Q: The target is NHP2-like protein 1, with this sequence: MTEADVNPKAYPLADAHLTKKLLDLVQQSCNYKQLRKGANEATKTLNRGISEFIVMAADAEPLEIILHLPLLCEDKNVPYVFVRSKQALGRACGASRPVIACSVTIKEGSQLKQQIQSIQQSIERLLV

The starting design is a 63-residue minibinder: SLVELLRRLIRKKRLSKRVIRLMFMAIYYIDPDAEETAKRMMKNKDKEDQIKELEKMIEKLIQ

Backbone model:
């Protein structure tokens, strides 16, 4: 999928390098039980204040079904980012079907703390 | 609900241009009759005019 094929409402969009880091961290977060899959679950983590960051898929159809997530993230000051492919995000989440949104959650004493902080900083640079 | 979220966001002191654009896109998703007004206002370079129109449109959606 080229940049011209991506829905312009899917902002910010991770480049290939950041996408690889995001998907690797999502997979690790799943393994450490710090991942909630799905738009509804992501919404719950944001409302509860337990989300470190949100990853969404730019090829969700229609994309409008997840646009409340960027708005909620702005309200809660949580970093958010789109990757190009719901299939790739689904694979990173350990799901057999596509995933259009997921939430990496706060865990006290997490082994992933440094990687999560690095990703948050990378996303924040995109959200200028 | 999406309308309630828009209400909370419009009360914030500092709305970035990216958030303003997101809010207009959400409004025209809710109310297709607002589509042309929302598209026109997203192109408006005056941030205060954009915020005033957002307040007006959100108030209308609440009623």
């Amino acid at each position: 999928m080229t940049e011209a094929d991506v829905n312009p409402k899917a902002y910010p969009l991770a480049d290939a390098h950041l996408t690889k880091k995001l998907l690797d961290l999502v997979q690790q977060s799943c393994n450490y039980k710090q991942l909630r899959k799905g738009a509804n679950e992501a919404t719950k983590t944001l409302n509860r204040g337990i989300s470190e960051f949100i990853v969404m898929a730019a090829d969700a159809e229609p994309l409008e079904i997840i646009l409340h997530l960027p708005l909620l993230c702005e309200d809660k000051n949580v970093p958010y980012v789109f990757v190009r492919s719901k299939q790739a995000l689904g694979r990173a989440c350990g799901a057999s079907r596509p995933v259009i949104a997921c939430s990496v959650t706060i865990k006290e004493g997490s082994q992933l703390k440094q990687q999560i902080q690095s990703i948050q900083q990378s996303i924040e640079r995109l959200l200028v | 609900s999406l309308v309630e979220l828009l209400r909370r966001l419009i009360r914030k002191k500092r709305l970035s241009k990216r958030v303003i654009r997101l809010m207009f896109m959400a409004i025209y998703y809710i109310d297709p009759d607002a589509e042309e007004t929302a598209k026109r206002m997203m192109k408006n370079k005056d941030k205060e005019d954009q915020i005033k129109e957002l307040e007006k449109m959100i108030e209308k959606l609440i009623q």

Where do they meet?

A: The binder's first two helices cover a target helix bearing the nonpolar P70, L71 and L72 and the acidic E74 and D75. The site extends to the target's K9, Y11, E64, Y80 and L127. All structures and effects on binding here are computed, not measured, and rest on a structure prediction model's judgment of the interface.

Q: The first round is K52R, in binder helix 4. What does that replacement do?

A: K52 has no stable contact with the target, and predicted binding stays about the same. Arginine keeps the positive charge and finds no partner either. The starting sequence remains the best design so far.

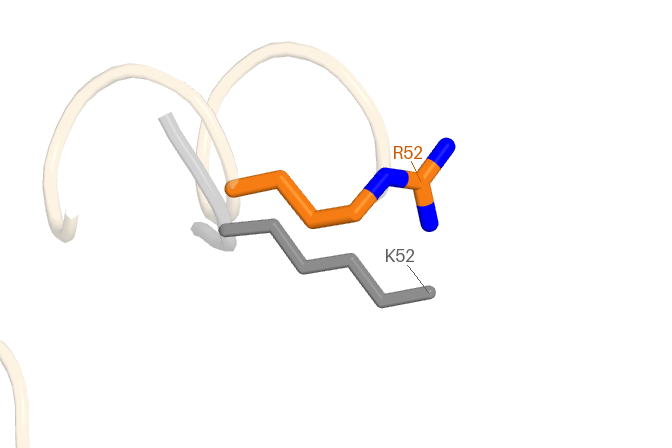
Close-up of K52R, with the old side chain gray and the new one orange; target residues, blue in close-ups, are too distant to be drawn here. Dashes in these pictures mark polar contacts in a single prediction; the description keeps to bonds found in a majority of the models.

Q: What about Y29H in helix 2, where the tyrosine rests against the target's E64?

A: It ranks about level, so Y29 stays. Histidine also lies against E64, suggesting that either ring can supply this contact.

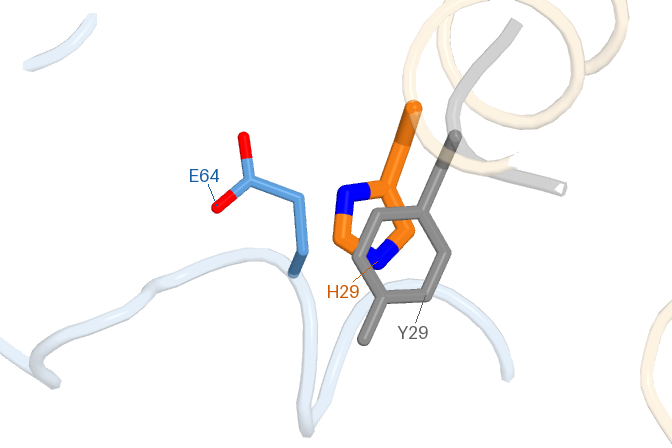
Y29H, shown with the target's E64.

Q: And T37E, at a helix 3 position that doesn't engage the target?

A: There is no real predicted change, and T37 is kept. The glutamate makes no lasting contact. Binder L22 loses its packing with target L71, apparently at little cost.

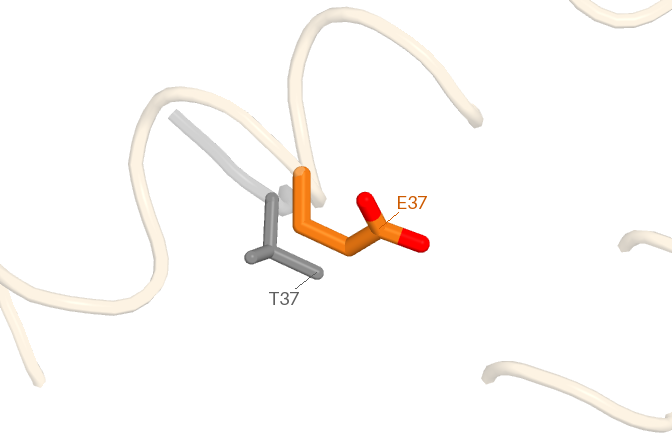
T37E, with no target residue near enough to draw.

Q: Next comes R18L in helix 2. What does the arginine touch?

A: It lies against the target's Y11 and L127, forms a salt bridge with E74, and hydrogen-bonds to Y80 and the backbone of L127. With leucine, predicted binding is weaker, and the model cannot place the binder with confidence. The likely cause is that leucine has neither the charge nor the side-chain donors for those polar bonds. R18 stays.

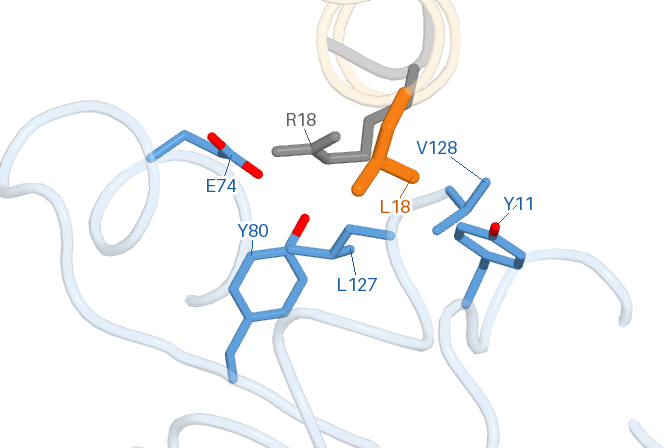
R18L among the target's Y11, E74, Y80, L127 and V128.

Q: M25, also in helix 2, leans on the target's K9. How does M25L fare?

A: Predicted affinity is essentially unchanged, so methionine remains. Leucine leans on K9 too, and seems an equivalent nonpolar side chain here.

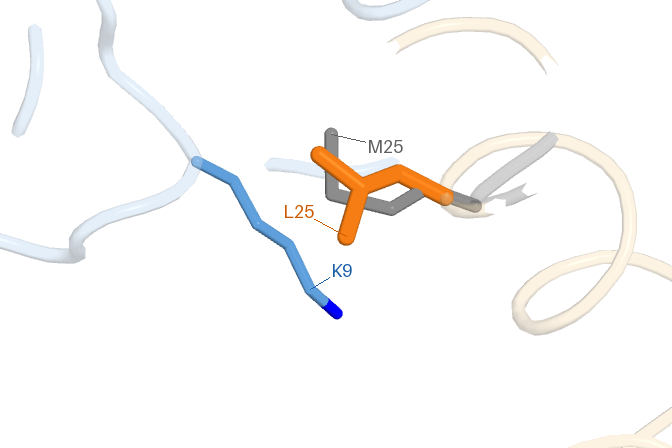
M25L beside the target's K9.

Q: What happens with L22K, where the helix 2 leucine covers the target's P70 and L71?

A: The design is less likely to bind, by the model, and L22 is retained. No reliable bound arrangement emerges, so the lysine's contacts are unknown. Burying a charge against that nonpolar patch is probably costly, since lysine would have to give up its surrounding water.

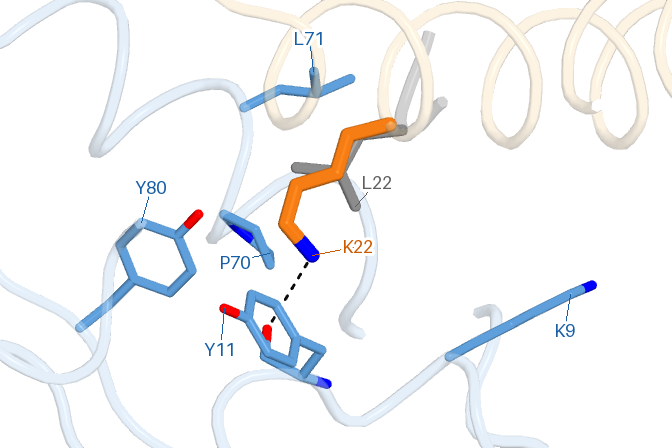
L22K with the target's K9, Y11, P70, L71 and Y80.

Q: Farther along helix 2, Y28 hydrogen-bonds to the target's K9. What does Y28E bring?

A: A predicted gain, making this the best design so far. E28 forms a salt bridge with K9, and pairing opposite charges plausibly holds the lysine better than a neutral hydroxyl does. Binder R8 also comes near the target's similarly charged K76, evidently without cancelling the benefit.

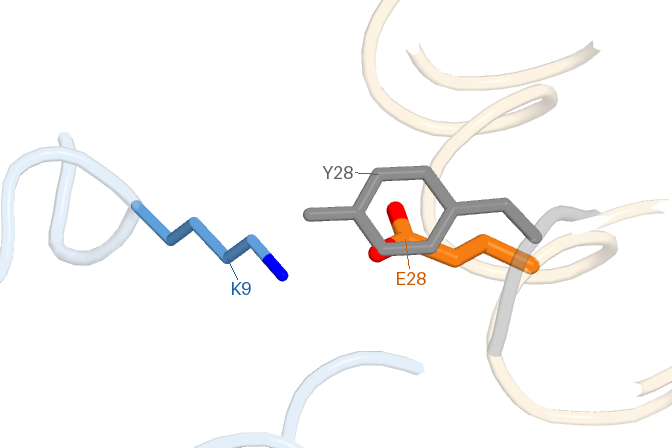
Y28E next to the target's K9.

Q: With E28 carried forward, what about L5V in helix 1?

A: L5 sits against the target's L71, L72 and D75. The replacement ranks about the same and isn't adopted. The shorter valine keeps L71 and D75 but no longer reaches L72, while binder K12 loses its salt bridge and backbone hydrogen bond to D75. Those lost contacts may therefore be dispensable.

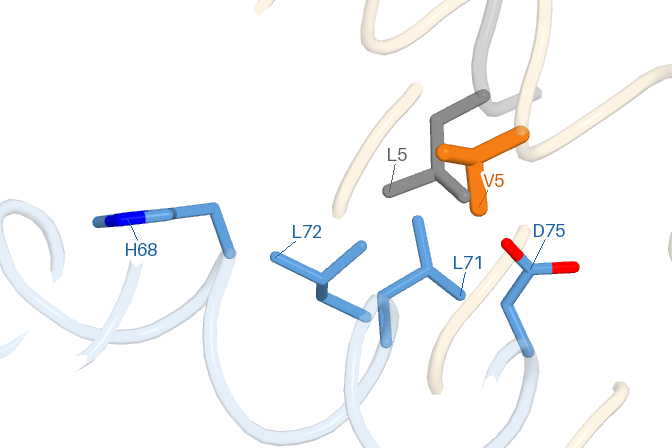
L5V with the target's H68, L71, L72 and D75.

Q: A turn along that helix, L9 currently touches the target's L71 and D75. How does L9R compare?

A: It ranks worse, so L9 stays. Arginine gains a salt bridge with D75 but gives up the packing on L71. Binder L5 also loses contact with D75, K12 loses its hydrogen bond to that residue's backbone, and R8 is no longer near target K76. Covering L71 seems to matter more than another charge pair with D75.

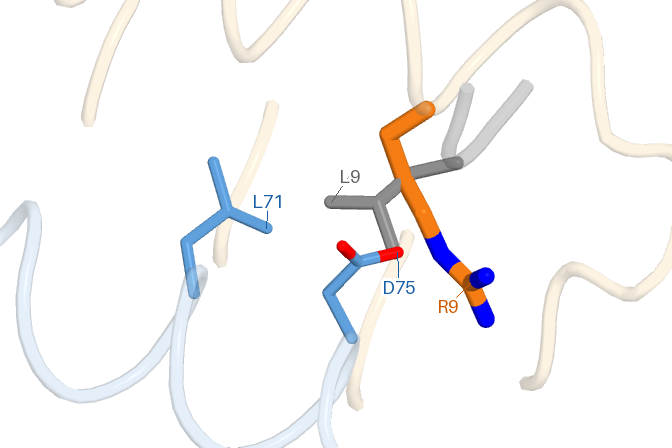
L9R alongside the target's L71 and D75.

Q: And R21W, where the helix 2 arginine has no persistent target contact?

A: Predicted affinity is lower, and R21 is kept. Tryptophan does reach the target's K9, so the contacts don't explain the loss.

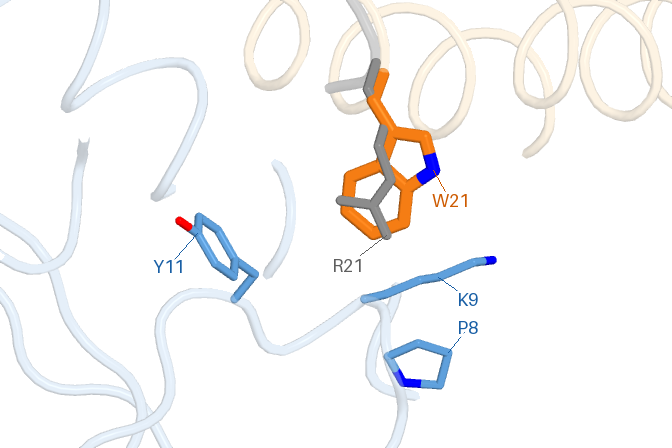
R21W with the target's P8, K9 and Y11.

Q: In helix 1, L6 only grazes the target's L71. What follows from L6V?

A: The result is a predicted loss, leaving L6 in place. Valine has no consistent contact, and binder R18 loses its hydrogen bond to the backbone of target L127. Valine branches close to the backbone and suits helices less well than leucine, so it may disturb the binder's own packing.

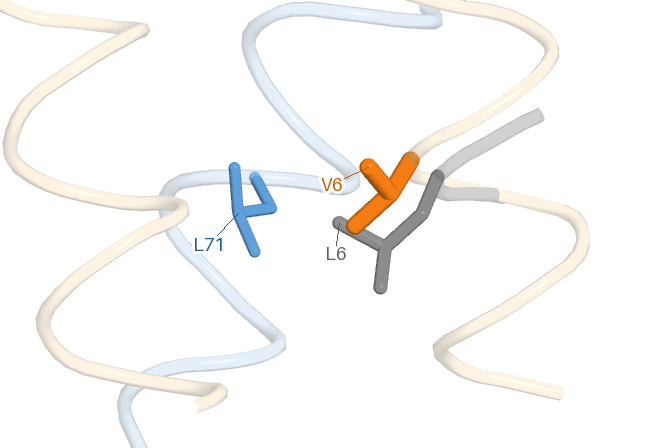
L6V near the target's L71.

Q: Back at binder position 25, methionine still rests on the target's K9. What does M25W do?

A: Predicted binding is stronger, and this becomes the best design so far. Tryptophan keeps K9, adds packing against the target's L63, E64 and L67, and hydrogen-bonds to E64. Since leucine makes no difference here, the benefit probably comes from the broad ring spanning more surface. Elsewhere, binder L9 regains contact with target E74, and binder R18 loses its hydrogen bond to target Y80.

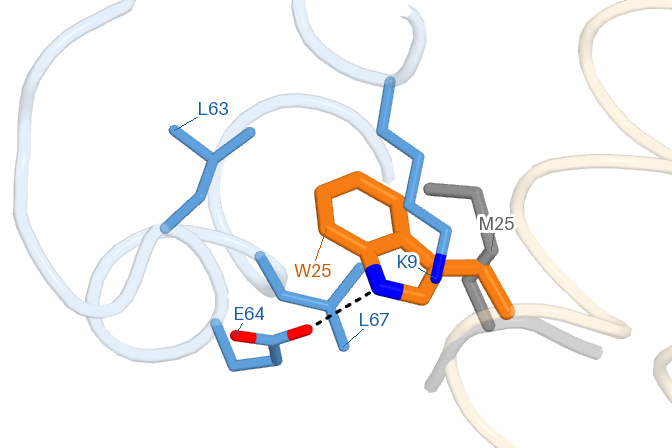
M25W among the target's K9, L63, E64 and L67.

Q: Building on E28 and W25, what about L2M? That helix 1 leucine touches the target's H68.

A: It ranks better and is carried forward. Methionine keeps H68 and also reaches the target's L71, while binder W25 picks up target Y11. A longer, unbranched side chain can presumably bend toward the nonpolar patch in a way leucine cannot.

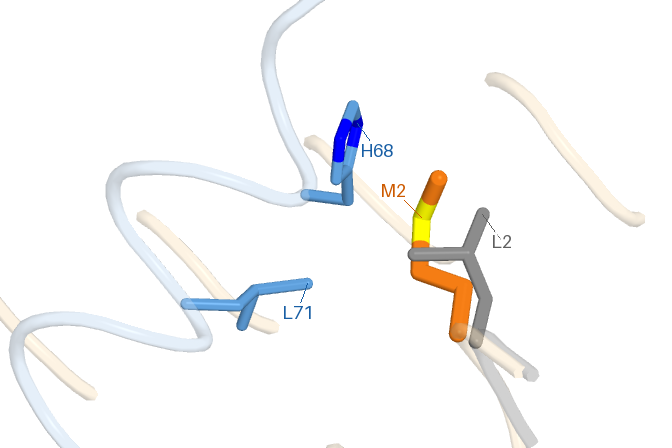
L2M with the target's H68 and L71.

Q: How does L5F fare, with binder L5 still against the target's L71, L72 and D75?

A: Predicted binding is far weaker, so L5 stays. Phenylalanine touches the same residues, but other binder contacts go: M2 with target L71, L9 with target E74, and K12 with the backbone of target D75. Given that the smaller valine is tolerated, the ring may be too bulky and push helix 1 out of position.

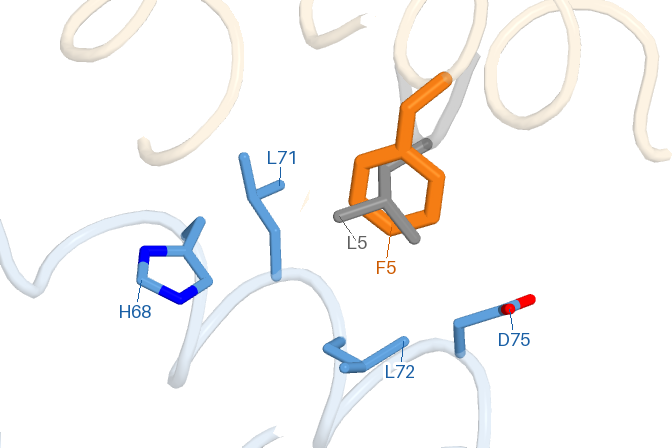
L5F against the target's H68, L71, L72 and D75.

Q: What of K13R, in the loop after helix 1, where lysine has no regular target partner?

A: The ranking hardly moves, and K13 remains. Arginine has no partner either, which fits a neutral exchange of positive side chains.

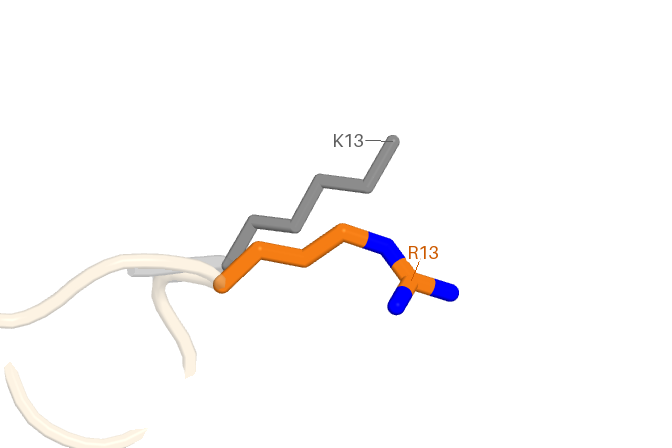
K13R, with no target residue within drawing distance.

Q: Binder M2 now spans the target's H68 and L71. What happens with M2W?

A: By the model, that design is less likely to bind, and M2 is retained. Tryptophan touches both residues and adds the target's L67, so the contacts alone don't account for it. Perhaps a rigid ring fits this spot less comfortably than a flexible chain.

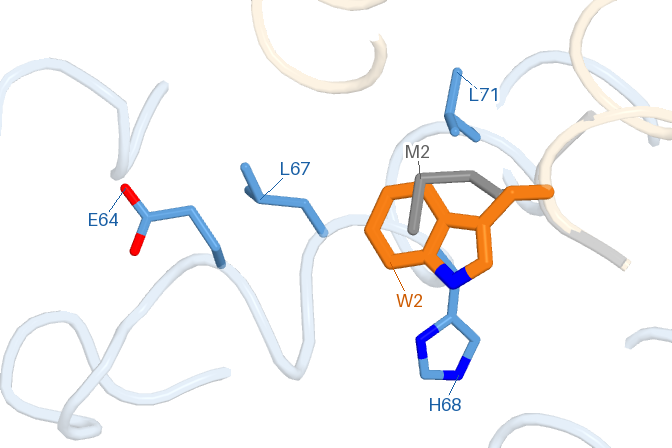
M2W with the target's E64, L67, H68 and L71.

Q: And R11N, at a helix 1 position with no firm target contact?

A: Predicted affinity holds about steady, so R11 stays. Asparagine doesn't engage the target either, suggesting this charge matters little to the interface.

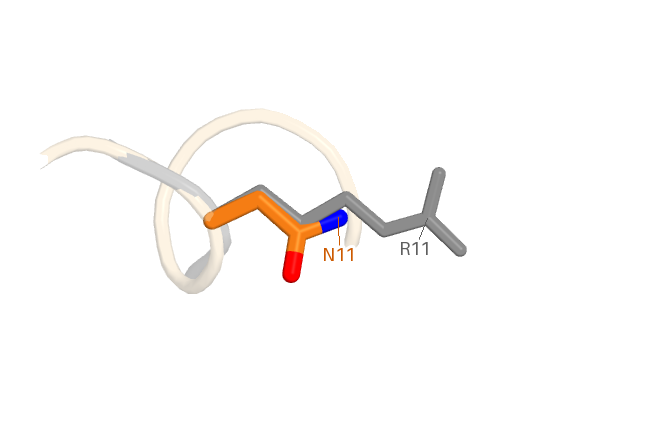
R11N, with no target residue close enough to show.

Q: What does R21W do now that M2 and W25 are present, and binder R21 just brushes the target's Y11?

A: It brings a large predicted loss and is dropped. W21 again lies on the target's K9. Binder W25 leaves the target's P8 and Y11 for L63, L67 and a hydrogen bond to E64, and binder L9 loses target E74. The tryptophans, a helical turn apart, may compete for room around K9. That could deepen the loss, but cannot explain why R21W also ranks worse alongside M25.

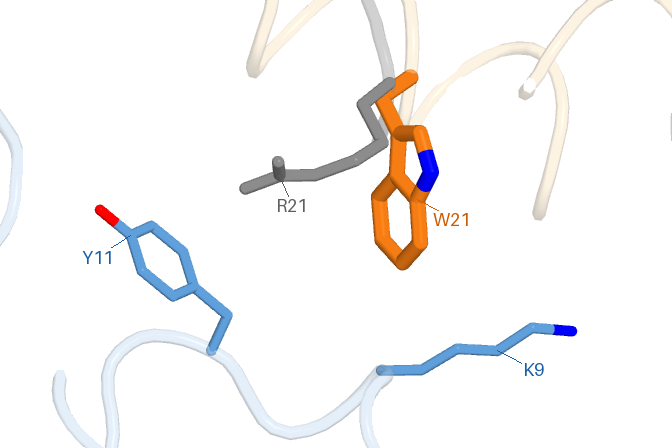
R21W beside the target's K9 and Y11.

Q: Which design is best overall?

A: The one carrying L2M, M25W and Y28E, which ranks far better than the start and has a confidently predicted interface: SMVELLRRLIRKKRLSKRVIRLMFWAIEYIDPDAEETAKRMMKNKDKEDQIKELEKMIEKLIQ

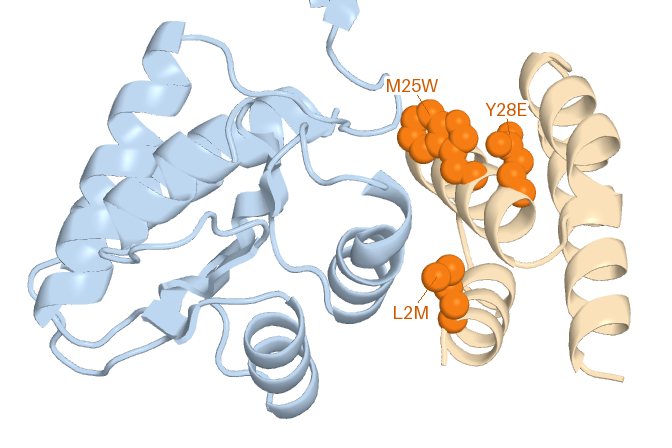
The whole final complex, with the target pale blue, the binder pale orange and the side chains that differ from the start as orange spheres.

Q: So what does this target want from a binder?

A: The predictions favor nonpolar side chains of moderate size around the target's L71: methionine at binder position 2, leucine or valine at 5, and leucine at 9 and 22. Leucine is also preferred to valine at 6, despite its marginal contact.

Around that patch, they favor complementary charges. Binder R18 pairs with target E74 and bonds to the backbone of L127, while binder E28 pairs with target K9. Binder R8 and K12 meet target D75, though neither is replaced in any round. Tryptophan is preferred at binder position 25, where it ends up against the target's P8, K9 and Y11, although its placement varies between predictions. Tyrosine or histidine serves at 29.

They disfavor positive charges at binder positions 9 and 22, leucine at 18, phenylalanine at 5, and tryptophan at 2 or 21. Added bulk or an extra contact is no guarantee of a predicted gain, and the replacements away from the interface, at 11, 13, 37 and 52, make little difference.